# Editing a nanobody against a YjbQ family protein

The target is a protein of the YjbQ family, and the sequence shown may cover only one domain of it.

Target sequence: MKLFSGTFGVRTEAHIELVNVTPDVSRLVVKSGVREGIALVYSPHTTTALIINENESRLLSDLKGAIKDLVPWNKAYEHNLIDDNAPSHVVGAFLGGSVGLPIARGKIELGTWQSIFLVELDGPRSREIEVKIVGE

Starting nanobody (VHH) sequence: QVQLVESGGGLVQAGGTLKLSCAASGSLSGLHSMAWYRQAPGKQRELVASIKISGYTNYADSVKGRFTISKDNAENTLYLRMNSLKPEDTAVYYCKAVLDRGRTDEKYWGQGTQVTVSS

Folding the sequences together gives this model.
């Protein structure tokens, strides 16, 4: 049983952004030497999320639009008494801060249309994403 | 090490205009956002307006259409233009800066500038 931990950085460039991080995660899975197991991809940033979806530009545009519609971004939020990013936290909570993926034959087992996206909700920011890998 | 110095406060009659300035100095690498907050006597400090490095702005409902936040990046100065001032706008106005440090943020506050709106 191997346990491997790694991180990678993402510099986001827009207020709301989806960044395909599949290559970064794949690189860490290969580096781990784990052939059969599980990878946990985790963001410790409460104004981000992680999702799995198709890497297609029109769909990514639709997803950004949907994120902007999920909550009223200009509403009076109580958290905004002490900060200025309450909707970012709320959407992050709805989407979730981690994804788990199977590893088989030394690779992440993704469906044909699946990519791993970091969802930036309060950018541009420097984000550090953690990957924990366990297996054989 | 960031210092924020507010200026431009004072006494003004209702319906008047003021322009607040916040000069930022020191190590501003990683600047994410700047904002104006205000605190009236006996009340909690509240957000008035914010501007992110991306250009995204947010305003409290009570000031929308009357106040404008802007930033001069060359001079590292944050502004708040306040039009159609009301007695309810009377408060100490504070400048805030947030610097991105990855897993954490560094937050800095100015000393405040008094705005008094007489009826």
């Amino acid at each position: 049983m191997k346990l491997f931990s790694g991180t990678f950085g993402v510099r986001t460039e827009a207020h709301i952004e989806l960044v395909n991080v599949t290559p970064d995660v794949s690189r860490l899975v290969v580096k781990s030497g784990v052939r059969e197991g599980i990878a946990l991809v985790y963001s410790p940033h409460t104004t981000t999320a992680l999702i799995i979806n198709e890497n297609e530009s029109r769909l990514l545009s639709d997803l950004k639009g949907a994120i902007k519609d999920l909550v009223p971004w200009n509403k009076a939020y109580e958290h905004n008494l002490i900060d200025d990013n309450a909707p970012s936290h709320v959407v992050g909570a709805f989407l979730g801060g981690s994804v788990g993926l199977p590893i088989a034959r030394g690779k992440i087992e993704l469906g044909t249309w699946q990519s791993i996206f970091l969802v930036e909700l309060d950018g541009p920011r420097s984000r550090e994403i953690e990957v924990k890998i366990v297996g054989e | 090490q960031v210092q924020l110095v507010e200026s431009g406060g004072g006494l003004v009659q209702a319906g008047g205009t003021l322009k607040l300035s916040c000069a930022a100095s020191g190590s501003l690498s990683g600047l994410h956002s700047m904002a104006w907050y205000r605190q009236a006597p006996g009340k909690q400090r509240e957000l008035v307006a914010s501007i992110k490095i991306s250009g995204y702005t947010n305003y409290a409902d009570s000031v929308k259409g009357r106040f404008t936040i802007s930033k001069d990046n060359a001079e590292n100065t944050l502004y708040l233009r306040m039009n159609s001032l009301k007695p309810e706008d009377t408060a100490v106005y504070y400048c805030k800066a947030v610097l991105d440090r990855g897993r954490t943020d560094e937050k800095y506050w100015g000393q405040g500038t008094q705005v008094t709106v007489s009826s």

The site is built mostly from loops. One stretch of the target runs from helical Asn80, Leu81 and Ile82 into the acidic pair Asp83 and Asp84. Another runs from Asp122 through Pro124 to Arg125, on a strand. Glu13, His15, Trp73 and Asn74 also belong to this surface.

Nothing here has been tested at the bench: the structures and all effects on binding are computed. Numbering is sequential along each chain and follows no antibody scheme. Each variant is made from the reference, the best design so far, and compared with it.

## 1. Ile53 to Thr, Asn58 to Ile and Lys96 to Phe

Under these edits, the predicted interface becomes much stronger. In CDR3, Lys96 forms a salt bridge with the target's Asp83 and a hydrogen bond to the backbone of Ile82; Phe96 gives these up and lies against Asp83. In CDR2, Thr53 only grazes the target's Pro124, where isoleucine rests on it, and position 58 stays at the fringe.

Among other shifts, the nanobody's Tyr37 moves its packing from the target's Ile82 to Leu81 and bonds to the backbone of Asn80. The binder may be better seated, but no single edit can take the credit. All three enter the reference.

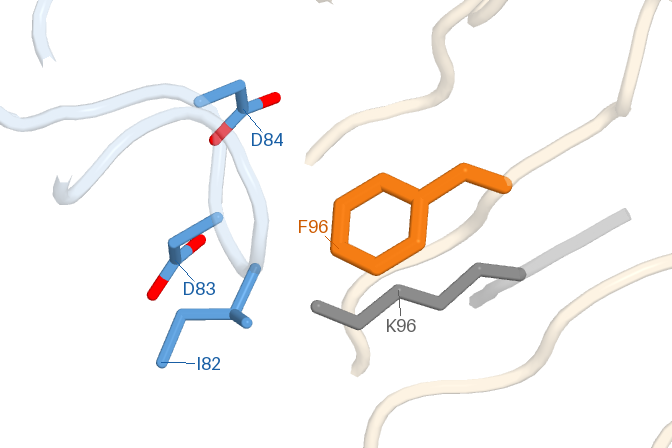
Lys96 to Phe beside the target's Ile82, Asp83 and Asp84, with the old side chain gray, the new one orange and target residues blue. Throughout, dashed lines are the polar contacts of just the one model drawn; some don't hold up in repeat predictions, and the text doesn't count them.

## 2. Ser54 to Leu

Following this edit, the modelled complex is about equally stable. Serine and leucine both lie against the target's Pro124, and the nanobody's Lys52 picks up contact with the target's His15. Extra hydrophobic bulk at this CDR2 position seems to buy little, and the reference stays.

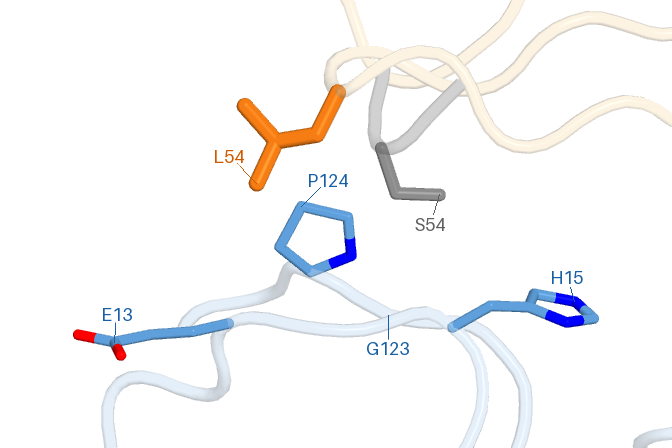
Ser54 to Leu with the target's Glu13, His15, Gly123 and Pro124.

## 3. Ser54 to Val, Tyr59 to Leu and Phe96 to Tyr

This variant underperforms the reference in predicted binding. Val54 keeps the contact with the target's Pro124, and position 59, in CDR2, only brushes the target's Asn74 either way. Tyr96 hydrogen-bonds to the target's Asp83 and Ile82 backbone, while the nanobody's Lys107 loses its packing on Asp83. New hydrogen bonds do not guarantee a gain, though the responsible edit is unclear. The reference is unchanged.

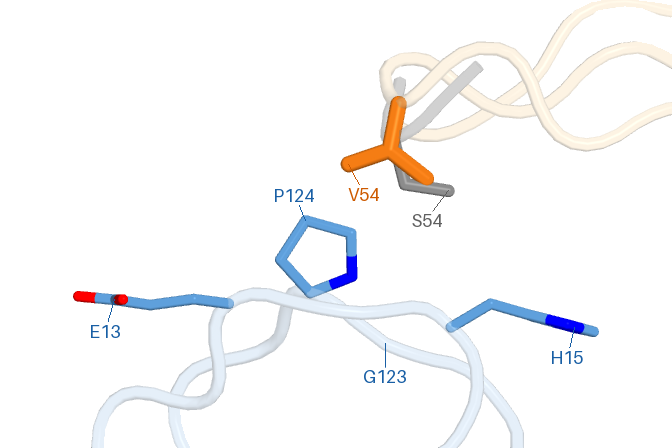
Ser54 to Val with the target's Glu13, His15, Gly123 and Pro124.

## 4. Ser50 to Val

With valine at this CDR2 position, the predicted interface becomes stronger. Ser50 hydrogen-bonds to the target's Asp84 and sits against it; valine keeps only the packing. Meanwhile the nanobody's Phe96 reaches Asp84, its Ile58 settles on the target's Trp73, and its Asp61 bonds to the target's Asn74. A closer overall fit plausibly outweighs the lost bond. Val50 joins the reference.

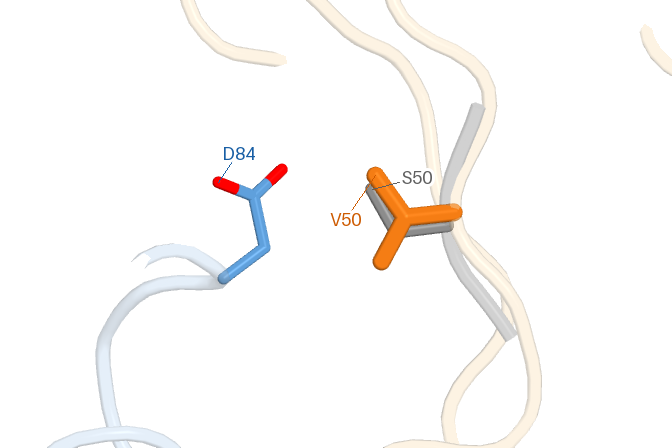
Ser50 to Val beside the target's Asp84.

## 5. His32 to Leu

After this edit, the complex is predicted to be far less stable. His32, in CDR1, lies against the target's Asp122 and Arg125 and hydrogen-bonds to both. With leucine, no reliable binding arrangement emerges. A hydrocarbon side chain cannot make those bonds, which probably contributes. The reference keeps histidine.

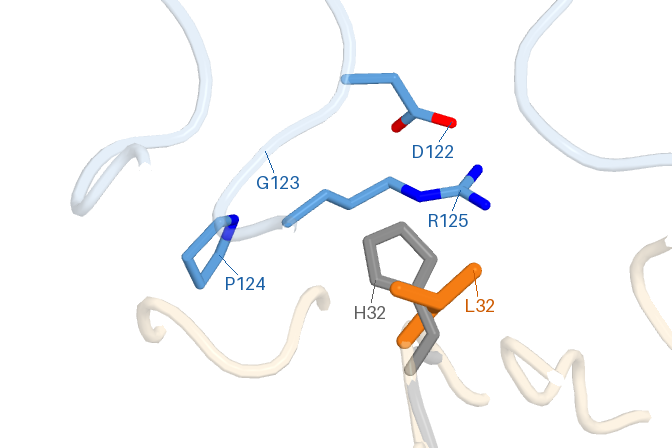
His32 to Leu with the target's Asp122, Gly123, Pro124 and Arg125.

## 6. Ser33 to Met, Tyr56 to Gln and Tyr59 to Val

Carrying these edits, the nanobody falls far behind the reference in predicted binding and cannot be placed with confidence. In the reference, Ser33 of CDR1 hydrogen-bonds to the target's Asp84, Tyr56 of CDR2 rests on the target's His15, and Tyr59 is peripheral. Losing either the small hydroxyl side chain or the ring at 56 could matter, and this variant cannot separate them. None of the edits is kept.

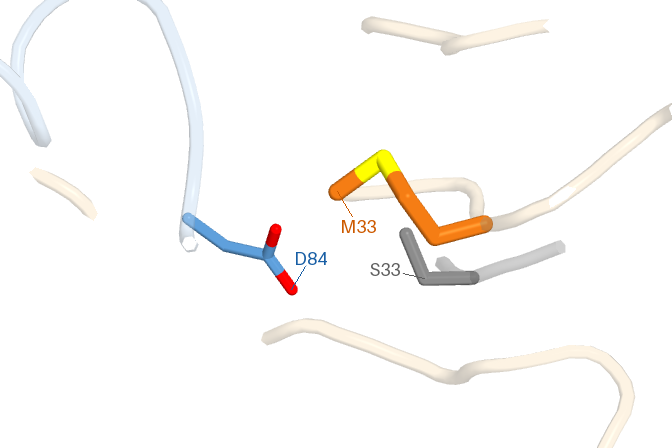
Ser33 to Met beside the target's Asp84.

## 7. Lys52 to Leu

Under this edit, the predicted interface becomes much weaker. Lys52, in CDR2, forms salt bridges with the target's Asp84 and Asp122, linking the site's acidic loops, and also lies against His15. Leucine offers no charge to those carboxylates, a likely reason the variant finds no convincing position. Lysine stays.

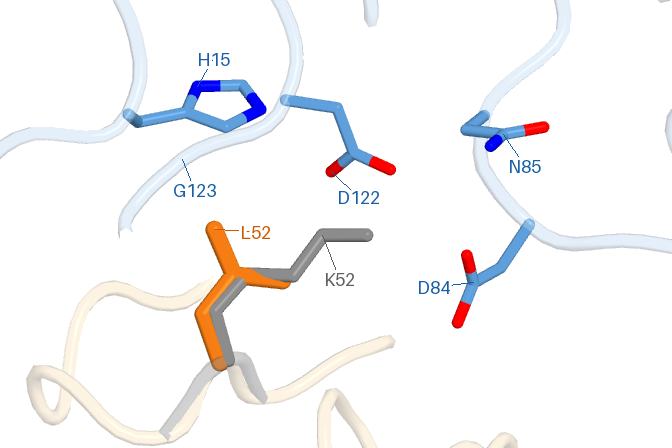
Lys52 to Leu, laid onto the earlier design's pose, with the target's His15, Asp84, Asn85, Asp122 and Gly123.

## 8. Lys107 to Val

Following this edit, the modelled complex is far less stable, with no dependable geometry. Lys107, in CDR3, lies along the target's Asp83 and pairs with its charge. Since Lys96 became phenylalanine, it is the remaining salt-bridge partner for that aspartate, a role that short, neutral valine presumably cannot fill. The reference stands.

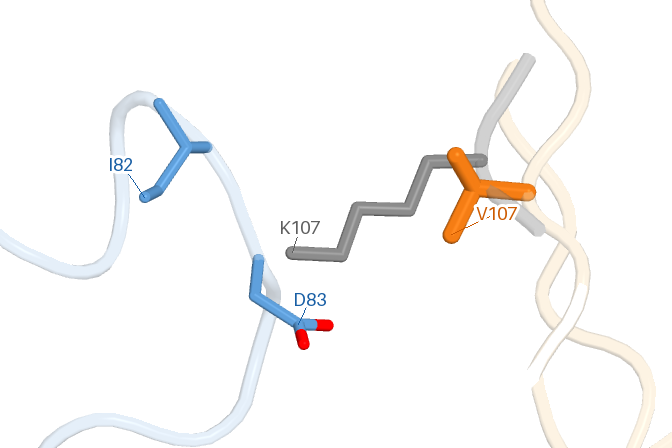
Lys107 to Val near the target's Ile82 and Asp83.

## 9. Lys52 to Ala

The alanine variant greatly underperforms the reference in predicted binding, and its placement is uncertain. Alanine can neither pair with the target's Asp84 and Asp122 nor reach far toward His15. Because small and large neutral side chains both fare badly, missing charge is a better explanation than crowding. Lys52 is retained.

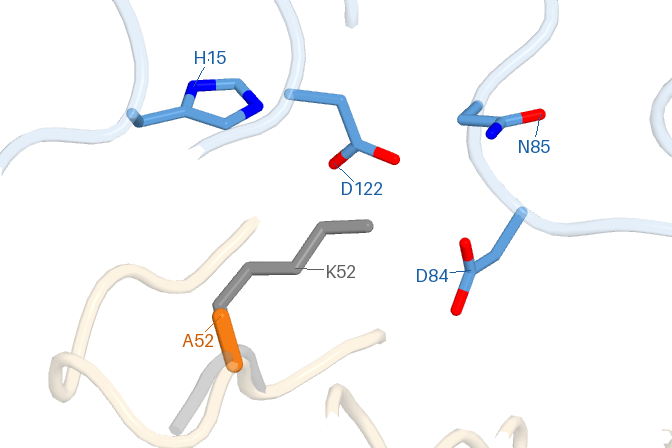
Lys52 to Ala, laid onto the earlier design's pose, with the target's His15, Asp84, Asn85 and Asp122.

## 10. Ser54 to Asn

With this edit, the predicted interface becomes stronger. Asparagine preserves serine's contact with the target's Pro124 and adds a hydrogen bond to the backbone of Glu13. Leucine also touches the proline without any gain, so the benefit probably comes from a polar group long enough to reach that backbone. Asn54 enters the reference.

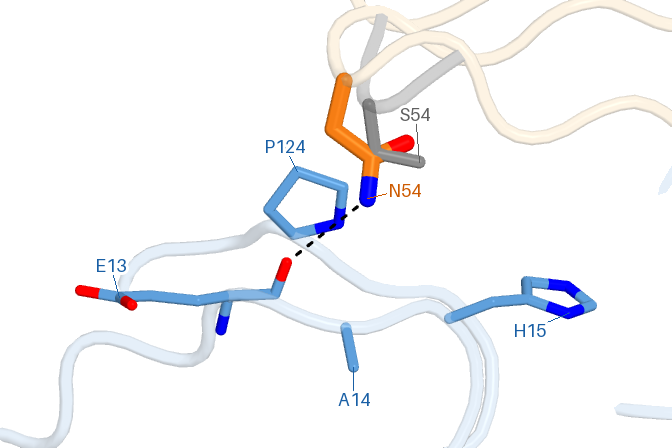
Ser54 to Asn with the target's Glu13, Ala14, His15 and Pro124.

## 11. Gly102 to Asn

After this edit, the computed complex is far less stable. Neither residue makes lasting contact with the target, although the nanobody's Ile58 loses its packing on the target's Trp73. The contacts do not explain so large a drop. Glycine may permit a backbone turn that CDR3 needs, but that is conjecture. The reference keeps Gly102.

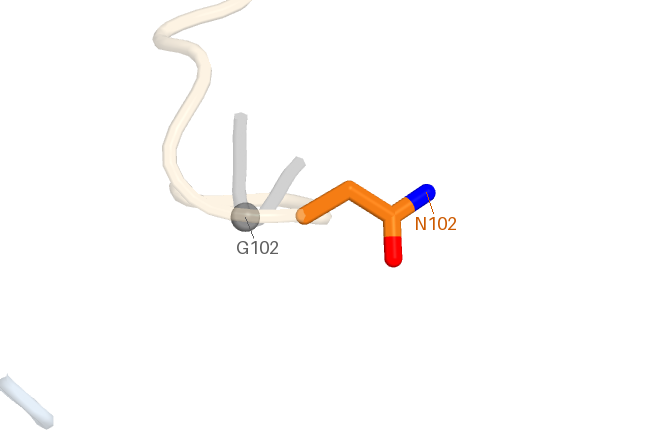
Gly102 to Asn, with no target residue close enough to be drawn.

## 12. Tyr56 to Asp

This variant trails the reference by a wide margin in predicted binding and has no well-defined placement. Tyr56 offers a broad ring to the target's His15. Aspartate removes that surface and adds negative charge to a loop facing acidic residues, and either could hurt. Lost ring packing would also fit variant 6. Tyrosine stays.

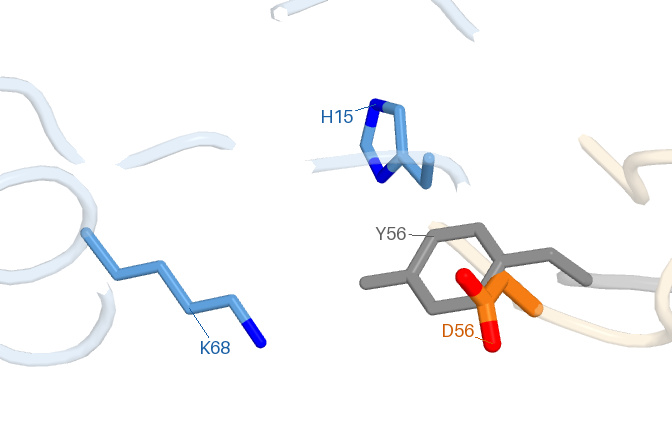
Tyr56 to Asp with the target's His15 and Lys68.

## 13. Asp105 to Gly

Under this edit, the predicted interface becomes much weaker, and the nanobody's position is left in doubt. Asp105, in CDR3, forms a salt bridge with the target's Arg125. Glycine removes the carboxylate and may also loosen the loop. The edit is discarded.

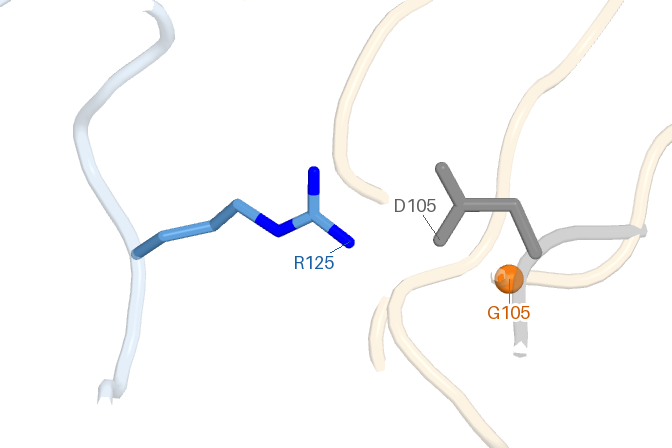
Asp105 to Gly beside the target's Arg125.

## 14. His32 to Gln

Following this edit, the modelled complex is far less stable and lacks a trustworthy arrangement. Glutamine can donate and accept hydrogen bonds, yet it replaces histidine against the target's Asp122 and Arg125 no better than leucine does. This suggests that the ring's shape and bonding geometry matter beyond simple polarity. His32 remains.

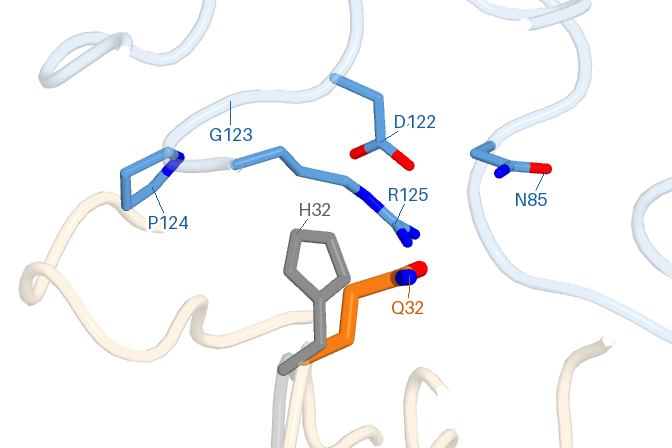
His32 to Gln, laid onto the earlier design's pose, with the target's Asn85, Asp122, Gly123, Pro124 and Arg125.

## 15. Lys52 to Tyr, Tyr56 to Val and Phe96 to Tyr

With these edits, the nanobody greatly underperforms the reference in predicted binding and cannot be reliably positioned. They remove the charge facing the target's Asp84 and Asp122, take away the ring on His15, and add a hydroxyl near Asp83. Single edits at 52 and 56 are already damaging, so the outcome says little about Tyr96. The reference is unchanged.

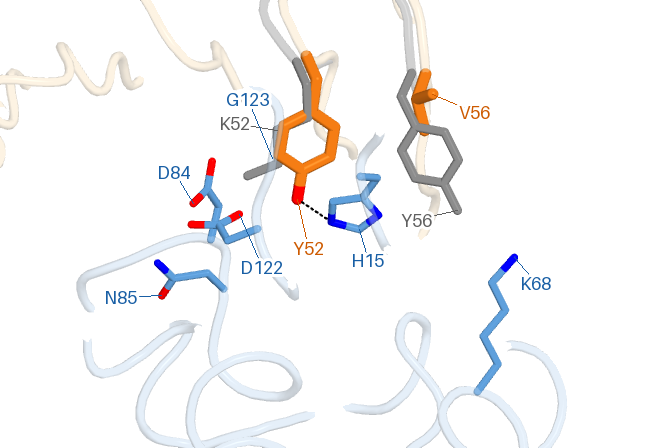
Lys52 to Tyr and Tyr56 to Val with the target's His15, Lys68, Asp84, Asn85, Asp122 and Gly123.

## 16. Thr53 to Asn, Asp105 to Tyr and Lys107 to Glu

Under this combination, the predicted interface becomes much weaker, with no credible binding geometry. In the reference, Thr53 rests on the target's Pro124, Asp105 pairs with the target's Arg125, and Lys107 with its Asp83. Tyrosine cannot form a salt bridge, and glutamate would face a like charge. Either could explain the drop, leaving Asn53 unjudged. All three are discarded.

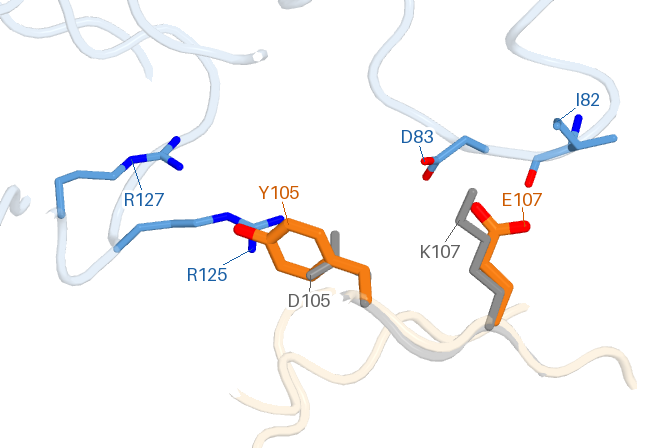
Asp105 to Tyr and Lys107 to Glu, laid onto the earlier design's pose, with the target's Ile82, Asp83, Arg125 and Arg127.

## 17. Asp100 to Gly

After this edit, the complex is predicted to be far less stable. Asp100, in CDR3, lies against the target's Arg125 and forms a salt bridge with it, whereas glycine makes only glancing contact. Taken with variant 13, this suggests that the arginine needs both of the nanobody's aspartates. Asp100 stays.

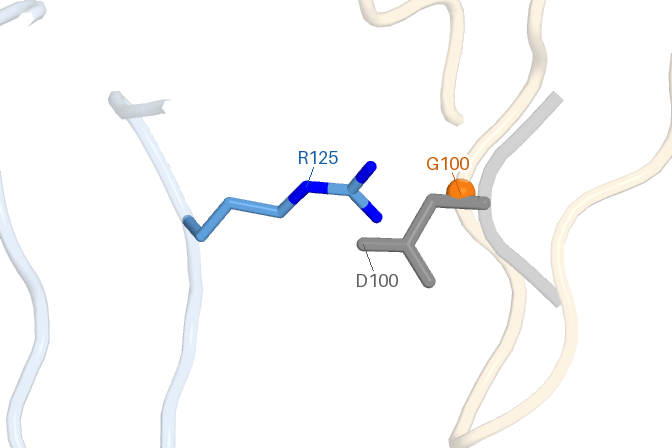
Asp100 to Gly beside the target's Arg125.

## 18. Ala35 to Ser, Phe96 to Leu and Asp105 to His

This variant falls far short of the reference in predicted binding, and its placement is unresolved. In the reference, Ala35 of CDR1 just brushes the target's Asp84, Phe96 covers Asp83 and Asp84, and Asp105 pairs with the target's Arg125. Losing that carboxylate could suffice, as with glycine, so Ser35 and Leu96 cannot be judged separately. The reference stands.

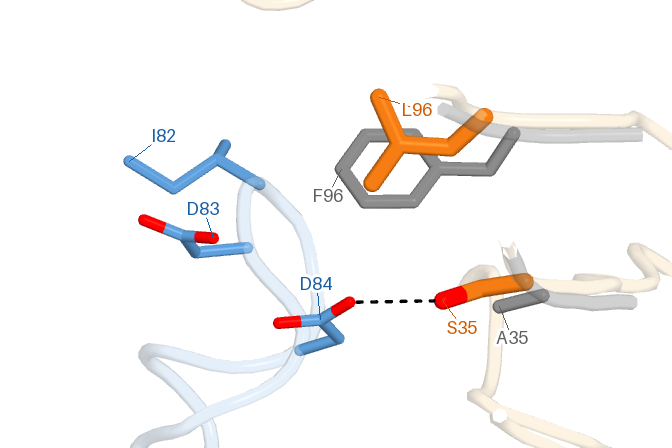
Phe96 to Leu and Ala35 to Ser with the target's Ile82, Asp83 and Asp84.

## The best design

Variant 10 is the best overall, with a confidently modelled interface and far better predicted binding than the start. It carries Ser50 to Val, Ile53 to Thr, Ser54 to Asn, Asn58 to Ile and Lys96 to Phe.

Final sequence: QVQLVESGGGLVQAGGTLKLSCAASGSLSGLHSMAWYRQAPGKQRELVAVIKTNGYTIYADSVKGRFTISKDNAENTLYLRMNSLKPEDTAVYYCFAVLDRGRTDEKYWGQGTQVTVSS

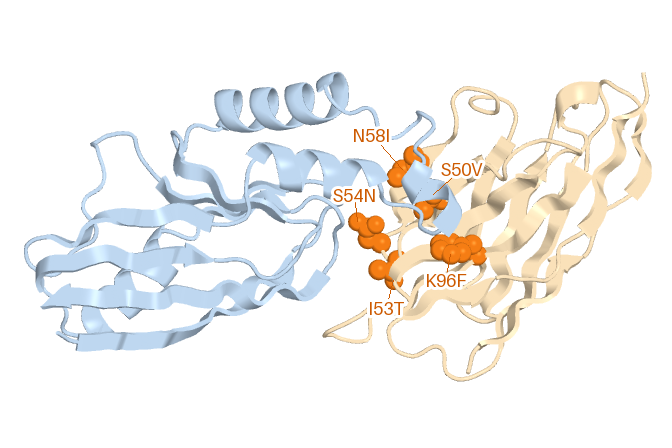
The whole final complex, with the target pale blue, the nanobody pale orange and side chains that differ from the start as orange spheres.

## What this target wants from a binder

The predictions favor matching the site's charges: lysine at nanobody position 52 for the target's Asp84 and Asp122, lysine at 107 for Asp83, and aspartates at 100 and 105 for Arg125. They also favor histidine at 32 against the target's Asp122 and Arg125, and tyrosine at 56 against His15.

Around these anchors, they favor valine at 50 against the target's Asp84 and asparagine at 54 reaching the Glu13 backbone. Thr53, Ile58 and Phe96 are supported only as a group, and the case for keeping Ser33 also rests on a combined variant.

The predictions argue against neutralizing the charged anchors, replacing the rings at 32 or 56, or changing Gly102 merely because it makes no steady contact. Hydrophobic bulk at 54 brings no predicted gain, and a hydrogen bond is best judged by the fit of the whole interface around it.